# Antibody changes at a helix and strand of a recombinase domain

The binder covers a helix, a strand and neighboring loops on a resolvase/invertase-type recombinase catalytic domain-containing protein from Dactylosporangium. This surface mixes acidic side chains with small hydrophobic patches. All structures and binding outcomes here come from computation rather than experiment.

Target sequence: MDANLPPLRAVIYLRQMTHVAECAAHADRHGYDTVDTVHDPDGVLLQELLNRAMLGELDVIVTWDYAGLPHNTVPRVELVEQSR

Starting antibody Fv: VH: QVQLLESGGKLVKPGGSLRLSCAASGFSFRSKAMIWIRQAPGKGLEWISYISRDSSTIIYADSLMGRFTISRDNAKNSLYLQMNSLRTEDTAVYYCARVLVTIKTRDETVDIVDHWGQGTLVTVSS VL: DIVMTQSPLSLPVTPGEPASISCRSSQSLLNSAGLNLLEWYLQKPGQSPQLLIYLASNRDSGVPDRFSGSGSGTDFTLKISRVEAEDAGVYYCMQTFQKPYTFGGGTKVEIK

Predicted starting complex, target first:
């Protein structure tokens, strides 16, 4: 990988914890700096997460299959289920 | 690949000191909490200590009586265990392990211990 | 400290047959979010422990589906639907509900 660039900062965002291990493995393979792993079953943390992304505090949101993330509000959203 | 490699285990005399190291690779070490666990020969597993990713939270098993110090150097992707005043009962294989810490709303966390190192043998004997 | 009690201590199994291992905790491992903070490990001969199951019932990445975990609160079970030779070793449960993290005493699975 490109050693001259800092690692991308990722947040793992999960509505359910069922696949947290797969999301963690995905972040490990891509060399992401996972700054938080968030369990948000009620969706109450979603707006705060999106605000952090808009402020440039994270580069990637990693999730298993949650499709409710807006494609235009975060630089990158990665759905681990689909990328597999 | 996630790898954790302990080193520094050797034969030491009672009352002596020893520092163990754990070299991490294949993941963002600075974003993970870490623990030490030990296993005496023929015995079960005993958690020893925990350190948060920024070292702001450090916790020890009461059985250590203040003799061990956990530390980390995130720039070197390394975890350490300083062991002082060693006793024969400290003879064990020492493992480092990484902890995936998941934050729920407010202050609740969920800890998953998901990867272990290979272990390093410490023998305390006259 | 939370005491973790495993049974049986030793479990000889014929290849292809099921195996079942029990783990009981001295207090509930169920957190306020409805998650059971219990893990299962296999330590194969001469190796370090490896994670099989987290949160009582979720298989770690790459763990075969013949392994399943169940239970809640204080009573937990690990099942192997058809034991293979590579499954031999000592199985441990561990709680991460509170520190100190504590382990069950282990169940040695031997292939007959």
């Amino acid at each position: 990988m490109d050693a001259n660039l800092p690692p991308l900062r990722a947040v793992i965002y999960l509505r359910q914890m069922t696949h947290v291990a797969e999301c963690a493995a995905h972040a490990d393979r891509h060399g992401y700096d996972t700054v938080d792993t968030v369990h948000d079953p009620d969706g109450v943390l979603l707006q705060e997460l999106l605000n952090r992304a808009m402020l440039g505090e994270l580069d990637v949101i990693v999730t298993w299959d949650y499709a409710g993330l807006p494609h235009n509000t975060v630089p990158r959203v990665e759905l681990v289920e689909q990328s597999r | 690949q996630v790898q954790l490699l302990e080193s520094g285990g050797k034969l030491v005399k009672p009352g002596g000191s020893l520092r163990l190291s754990c070299a991490a690779s294949g993941f963002s070490f600075r974003s993970k909490a870490m623990i030490w666990i030990r296993q005496a020969p023929g015995k079960g597993l005993e958690w020893i200590s925990y350190i948060s990713r920024d070292s702001s939270t450090i916790i020890y098993a009461d059985s250590l009586m203040g003799r061990f110090t956990i530390s980390r150097d995130n720039a070197k992707n390394s975890l350490y265990l300083q062991m002082n005043s060693l006793r024969t009962e400290d003879t064990a294989v020492y493992y480092c392990a990484r902890v995936l810490v998941t934050i729920k709303t407010r202050d609740e966390t969920v800890d998953i211990v998901d990867h272990w190192g290979q272990g390093t043998l410490v023998t305390v004997s006259s | 400290d939370i005491v973790m009690t495993q049974s049986p201590l030793s479990l000889p199994v014929t290849p292809g047959e099921p195996a079942s291992i029990s783990c009981r905790s001295s207090q509930s491992l169920l957190n306020s979010a409805g998650l059971n903070l219990l893990e299962w490990y296999l330590q194969k001969p001469g190796q370090s422990p490896q994670l099989l199951i987290y949160l009582a019932s979720n298989r770690d990445s790459g763990v075969p589906d013949r392994f399943s975990g169940s239970g809640s609160g204080t009573d937990f079970t690990l099942k192997i639907s058809r034991v293979e030779a590579e499954d031999a070793g000592v199985y441990y449960c561990m709680q991460t509900f509170q520190k100190p993290y504590t382990f069950g005493g282990g169940t040695k699975v031997e292939i007959k």

Numbering is sequential along each chain. At the start, heavy-chain arginines pair with target Asp28, Asp33 and Asp36, CDR-H3 runs along the strand, and the light chain covers target Met17, Val20 and Ala21. Each design modifies, and is compared with, the best design so far.

## 1. CDR-H3 and CDR-L2

Heavy-chain I103Q with light-chain L55I is predicted to be harmless but brings no gain, so the starting design stays. The glutamine keeps the backbone hydrogen bonds to target Thr37 and His39, which need no particular side chain. The new isoleucine, hydrophobic like leucine, still rests on target Met17.

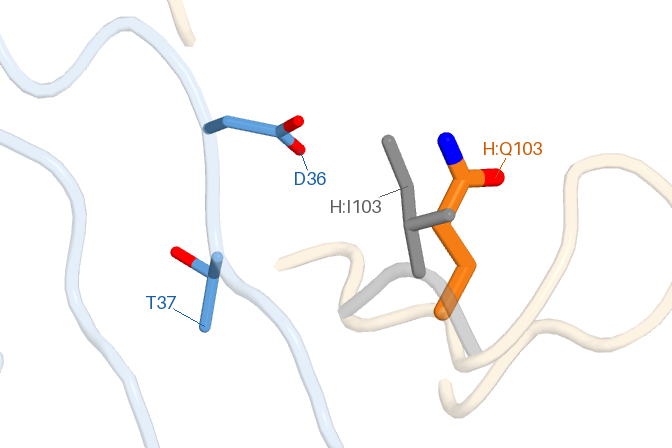
Heavy-chain I103Q near target Asp36 and Thr37, with the old side chain gray, the new one orange and target residues blue. The close-ups each come from a single predicted structure, whose polar contacts are dashed; some don't hold up in repeat predictions, and the text doesn't count them.

## 2. CDR-H3 and CDR-L2

Heavy-chain L100Y with light-chain N58P lowers predicted affinity. Both positions previously graze the target; now tyrosine meets target Ile12 and Ala24, and proline meets target Thr18. Heavy-chain Ile103, however, loses its backbone bond to target His39, which may outweigh the added packing.

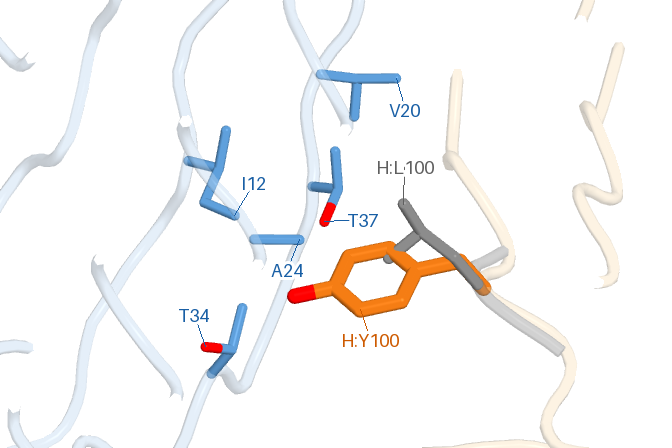
Heavy-chain L100Y near target Ile12, Val20 and Ala24.

## 3. CDR-H1 and CDR-L2

Heavy-chain S28V with light-chain D60S is predicted to be helpful, and both are carried forward. Valine trades serine's hydrogen bond to target Asp33 for broader packing across target Pro7, Gly31, Tyr32 and Asp33. The light-chain change gives up a faint contact with target Ala21 and removes a negative charge, which may suit this acidic site. Either could explain the gain.

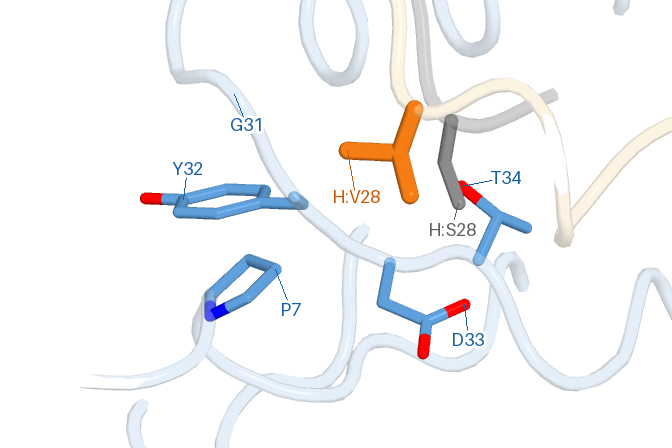
Heavy-chain S28V near target Pro7, Gly31, Tyr32 and Asp33.

## 4. CDR-H1 and CDR-L2

With heavy-chain S31L and light-chain N58H, the modelled interaction gets much weaker. Leucine lies against target Asp33 where serine meets target Thr34, and histidine firms up a contact with target Thr18. Heavy-chain Val28 and Thr102 both lose packing, suggesting that added bulk disturbs the fit.

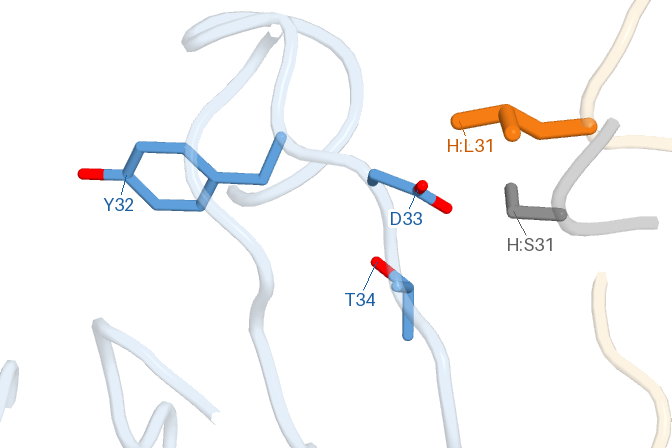
Heavy-chain S31L near target Asp33 and Thr34.

## 5. CDR-H1 and CDR-H2

Heavy-chain V28L with R53K is computed to be unfavorable. Lysine preserves arginine's hydrogen bond to the target Val35 backbone. Leucine keeps target Pro7 and Asp33 but loses Gly31 and Tyr32, so the more compact valine may fit this loop better.

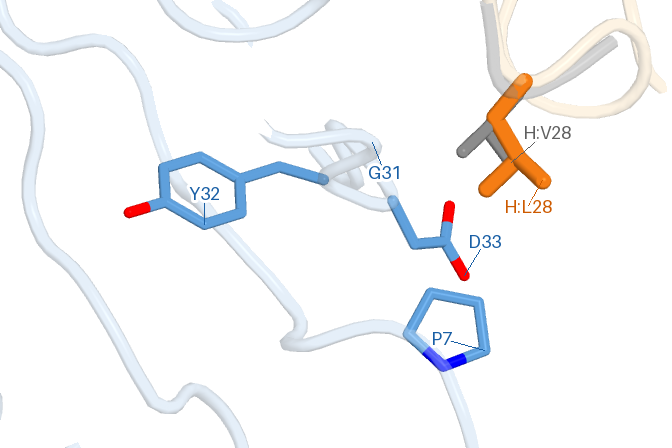
Heavy-chain V28L near target Pro7, Gly31, Tyr32 and Asp33.

## 6. CDR-L1

Light-chain A33N with L35F is predicted to be harmful. Asparagine loses alanine's glancing contact with target His39, while phenylalanine covers target Met17 and His39 as leucine does. These small differences do not explain the result.

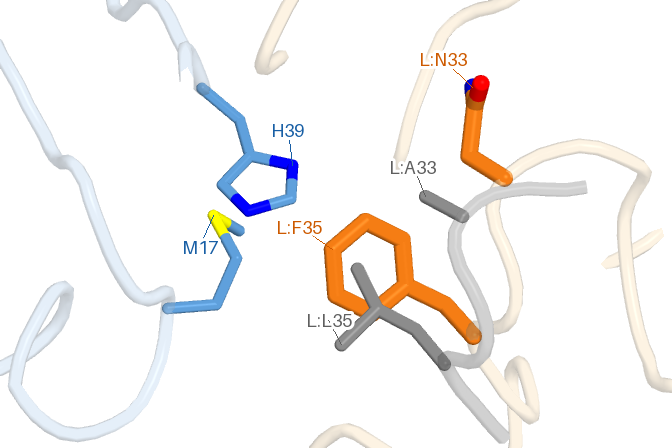
Light-chain L35F and A33N near target Met17 and His39.

## 7. CDR-H1 and CDR-H3

With heavy-chain F27Y, R30Y and V101Y, predicted affinity is lower. R30Y replaces a salt bridge to target Asp33 with uncharged packing on target Pro7 and Asp33, and the other tyrosines add little contact. The lost charge pair may matter, as may a lost backbone bond from heavy-chain Ile103 to target His39.

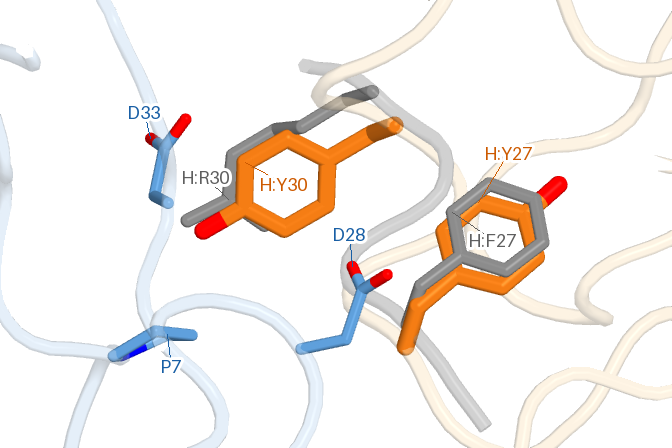
Heavy-chain R30Y and F27Y near target Pro7, Asp28 and Asp33.

## 8. CDR-L1

Light-chain A33S with L37A is predicted to be advantageous and becomes the best design so far. Where alanine only brushes target His39, serine hydrogen-bonds to it and packs against target Pro41. The small hydroxyl plausibly helps, although L37A, with no stable contact before or after, could act indirectly. Packing also shifts from heavy-chain Thr102 to Val101.

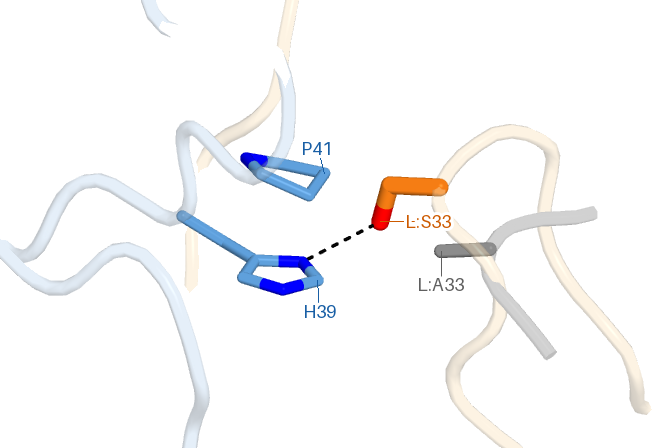
Light-chain A33S near target His39 and Pro41.

## 9. CDR-H1 and light-chain framework

Heavy-chain R30H and S31L with light-chain Y54L are predicted to be damaging. Histidine loses the salt bridge to target Asp33, heavy-chain Leu31 exchanges target Thr34 for Pro7, and light-chain Leu54 loses target Val20. The binder also shifts on the target, making the causes hard to separate.

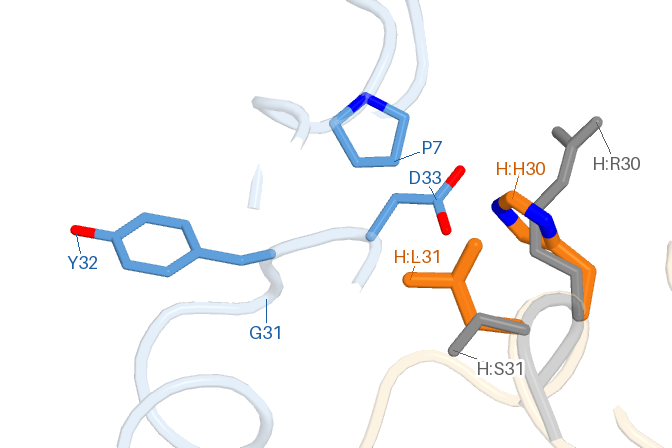
Heavy-chain S31L and R30H near target Pro7 and Asp33, with the old binder laid onto the new pose.

## 10. CDR-H1 and CDR-H3

Heavy-chain V28S with K104L weakens the modelled interaction. In the best design so far, heavy-chain Lys104 makes the backbone bonds to target Thr37 and His39 and a salt bridge to target Asp36. Leucine retains only the backbone bonds. Serine gives up most of valine's packing and its backbone bond to target Asp28, so both changes may contribute.

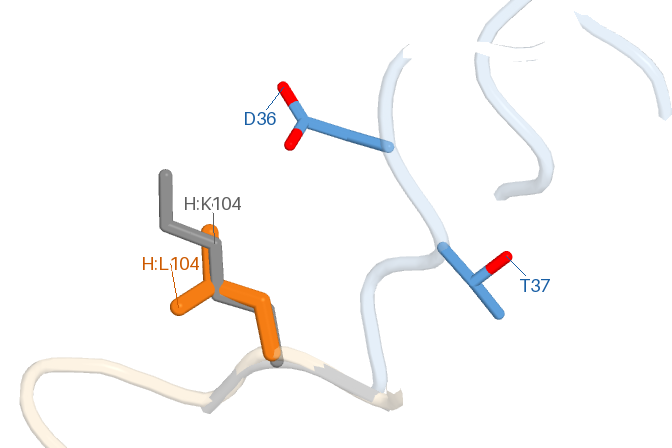
Heavy-chain K104L near target Asp36 and Thr37.

## 11. CDR-H1 and CDR-H3

Heavy-chain F27E, L100F and K104N are computed to be strongly unfavorable. Asparagine reduces the salt bridge with target Asp36 to a hydrogen bond, while glutamate puts negative charge near target Asp28. The new phenylalanine keeps leucine's contacts, so poorer charge matching is a plausible cause.

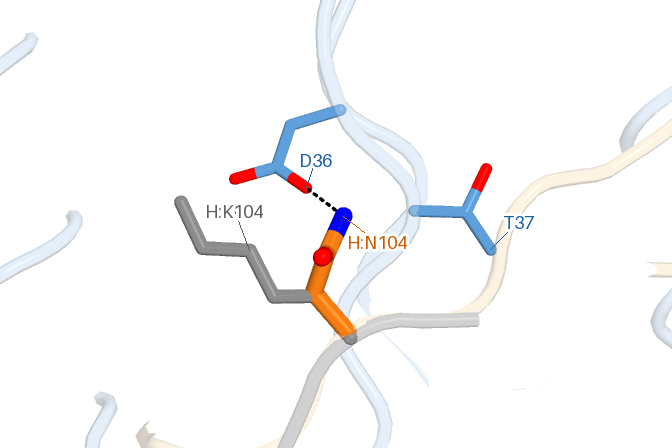
Heavy-chain K104N near target Asp36 and Thr37.

## 12. CDR-H3

Heavy-chain L100N with T105I is predicted to be harmful. Leucine's packing on target Ala21 and Ala24 largely disappears, probably because a polar amide suits these methyl groups poorly. Isoleucine, like the threonine it replaces, only skims target His39.

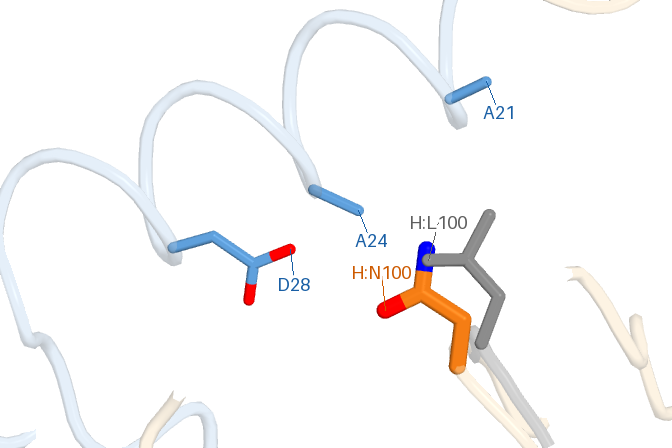
Heavy-chain L100N near target Ala21, Ala24 and Asp28.

## 13. CDR-H1 and CDR-H3

Heavy-chain S31N with K104L gives lower predicted affinity. Asparagine adds hydrogen bonds to the target backbone at Tyr32 and Thr34, but leucine again removes the salt bridge to target Asp36. Heavy-chain Val28 and Arg30 also lose contacts, and the new bonds apparently fail to compensate.

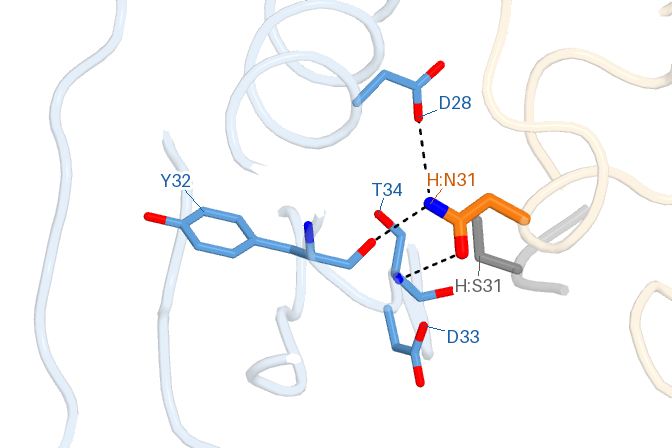
Heavy-chain S31N near target Tyr32, Asp33 and Thr34.

## 14. CDR-H1, CDR-H3 and light-chain framework

With heavy-chain S31Q and I112N plus light-chain Y54W, the modelled interaction gets weaker. Glutamine adds bonds to the backbone of target Tyr32 and Thr34, while heavy-chain Val28 and Arg30 again lose contacts, possibly through crowding. Asparagine drops a marginal contact with target Val20, and tryptophan keeps target Val20 but loses Ala21.

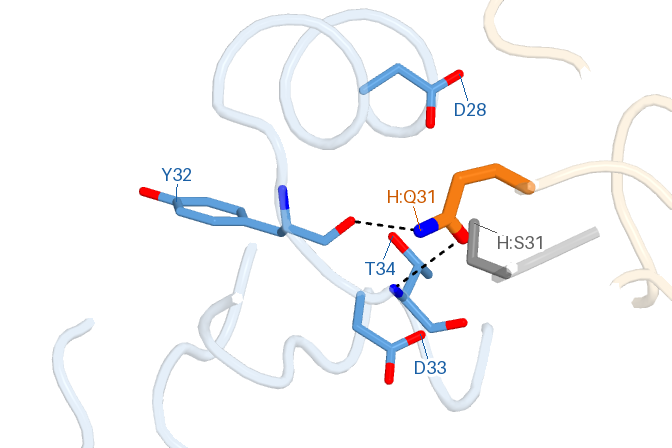
Heavy-chain S31Q near target Tyr32, Asp33 and Thr34.

## 15. CDR-H1 and CDR-H3

Heavy-chain R30S with L100I is predicted to be damaging. The short, neutral serine loses arginine's packing and salt bridge with target Asp33. Isoleucine, branched differently from leucine, reaches target Ala24 but no longer Ala21. Either loss could be responsible.

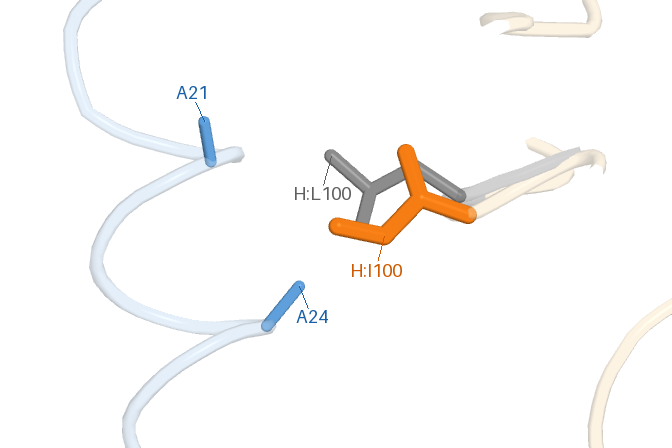
Heavy-chain L100I near target Ala21 and Ala24.

## 16. CDR-H1 and CDR-H3

With heavy-chain V28H and L100K, predicted affinity is far lower. Histidine gains a bond to the target Tyr32 backbone but loses valine's contacts with target Asp28. Lysine keeps target Ala21, loses Ala24 and brings charge to a nonpolar patch, which is probably costly.

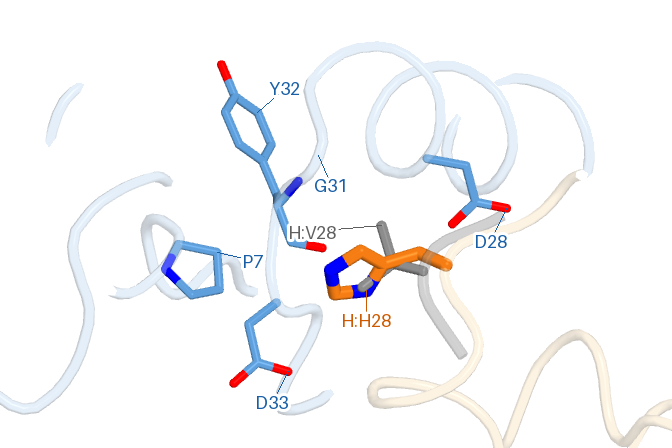
Heavy-chain V28H near target Asp28, Gly31, Tyr32 and Asp33.

## 17. CDR-H1 and CDR-L1

Heavy-chain S31N with light-chain S33V is computed to be highly unfavorable. Asparagine adds a bond to the target Tyr32 backbone. Valine still touches target His39 but lacks the hydroxyl to bond with it, and loses target Pro41. Heavy-chain Lys104 also loses its backbone bond to target His39, suggesting a looser hold on the strand.

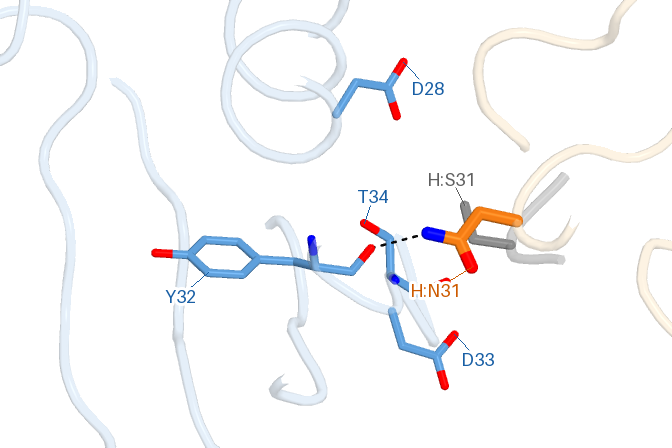
Heavy-chain S31N near target Tyr32, Asp33 and Thr34.

## 18. CDR-H3 and light-chain framework

Heavy-chain E108D and I112V with light-chain Y54W strengthen the modelled interaction and are kept. Tryptophan rests on target Val20, whereas tyrosine also reaches Ala21. Neither shortened heavy-chain residue holds a stable target contact, but heavy-chain Arg106 gains packing on target Leu45, perhaps through a loop adjustment. Y54W also appears in design 14, so it does not ensure a gain.

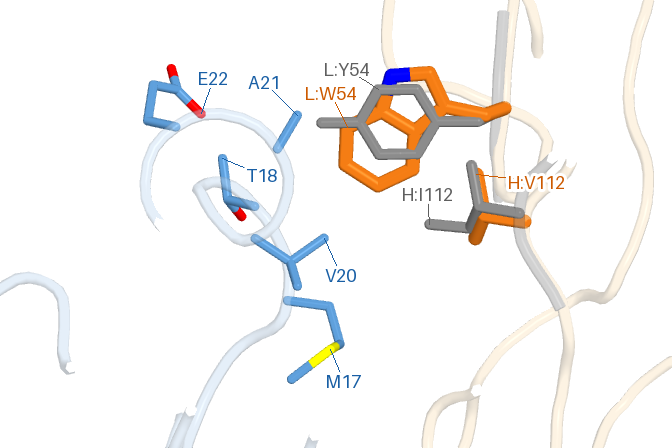
Light-chain Y54W and heavy-chain I112V near target Met17, Val20 and Ala21.

## What the predictions favor

Design 18 is the overall best, with a confidently modelled interface and a predicted interaction far more favorable than at the start. It carries heavy-chain S28V, E108D and I112V and light-chain A33S, L37A, Y54W and D60S.

Final sequence: VH: QVQLLESGGKLVKPGGSLRLSCAASGFVFRSKAMIWIRQAPGKGLEWISYISRDSSTIIYADSLMGRFTISRDNAKNSLYLQMNSLRTEDTAVYYCARVLVTIKTRDDTVDVVDHWGQGTLVTVSS VL: DIVMTQSPLSLPVTPGEPASISCRSSQSLLNSSGLNALEWYLQKPGQSPQLLIWLASNRSSGVPDRFSGSGSGTDFTLKISRVEAEDAGVYYCMQTFQKPYTFGGGTKVEIK

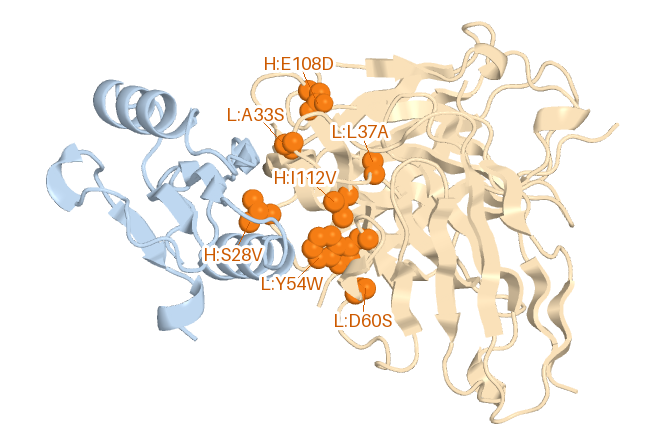
The final complex, with the target pale blue, the binder pale orange and side chains that differ from the start as orange spheres.

Because changes come in groups, preferences at single positions are inferences. The predictions favor positive charge facing the target's aspartates: in the final model, heavy-chain Lys32 and Arg98 pair with target Asp28, heavy-chain Arg53 with target Asp33, and heavy-chain Lys104 with target Asp36. Heavy-chain Arg30 lies against target Pro7 and Asp33. Along the strand, they favor CDR-H3 backbone bonds to target Thr37 and His39, plus a small hydroxyl at light-chain position 33.

The favored packing uses compact heavy-chain Val28 and Ser31 around the target's Gly31 to Thr34 loop, heavy-chain Leu100 on the helix alanines, heavy-chain Val101 and an aromatic light-chain residue 54 on target Val20, and heavy-chain Ile103 with light-chain Leu35 and Leu55 on target Met17.

The predictions disfavor designs that remove the charge at heavy-chain position 30 or 104, enlarge heavy-chain Ser31, or replace heavy-chain Val28 or Leu100, even when the replacement makes new contacts of its own.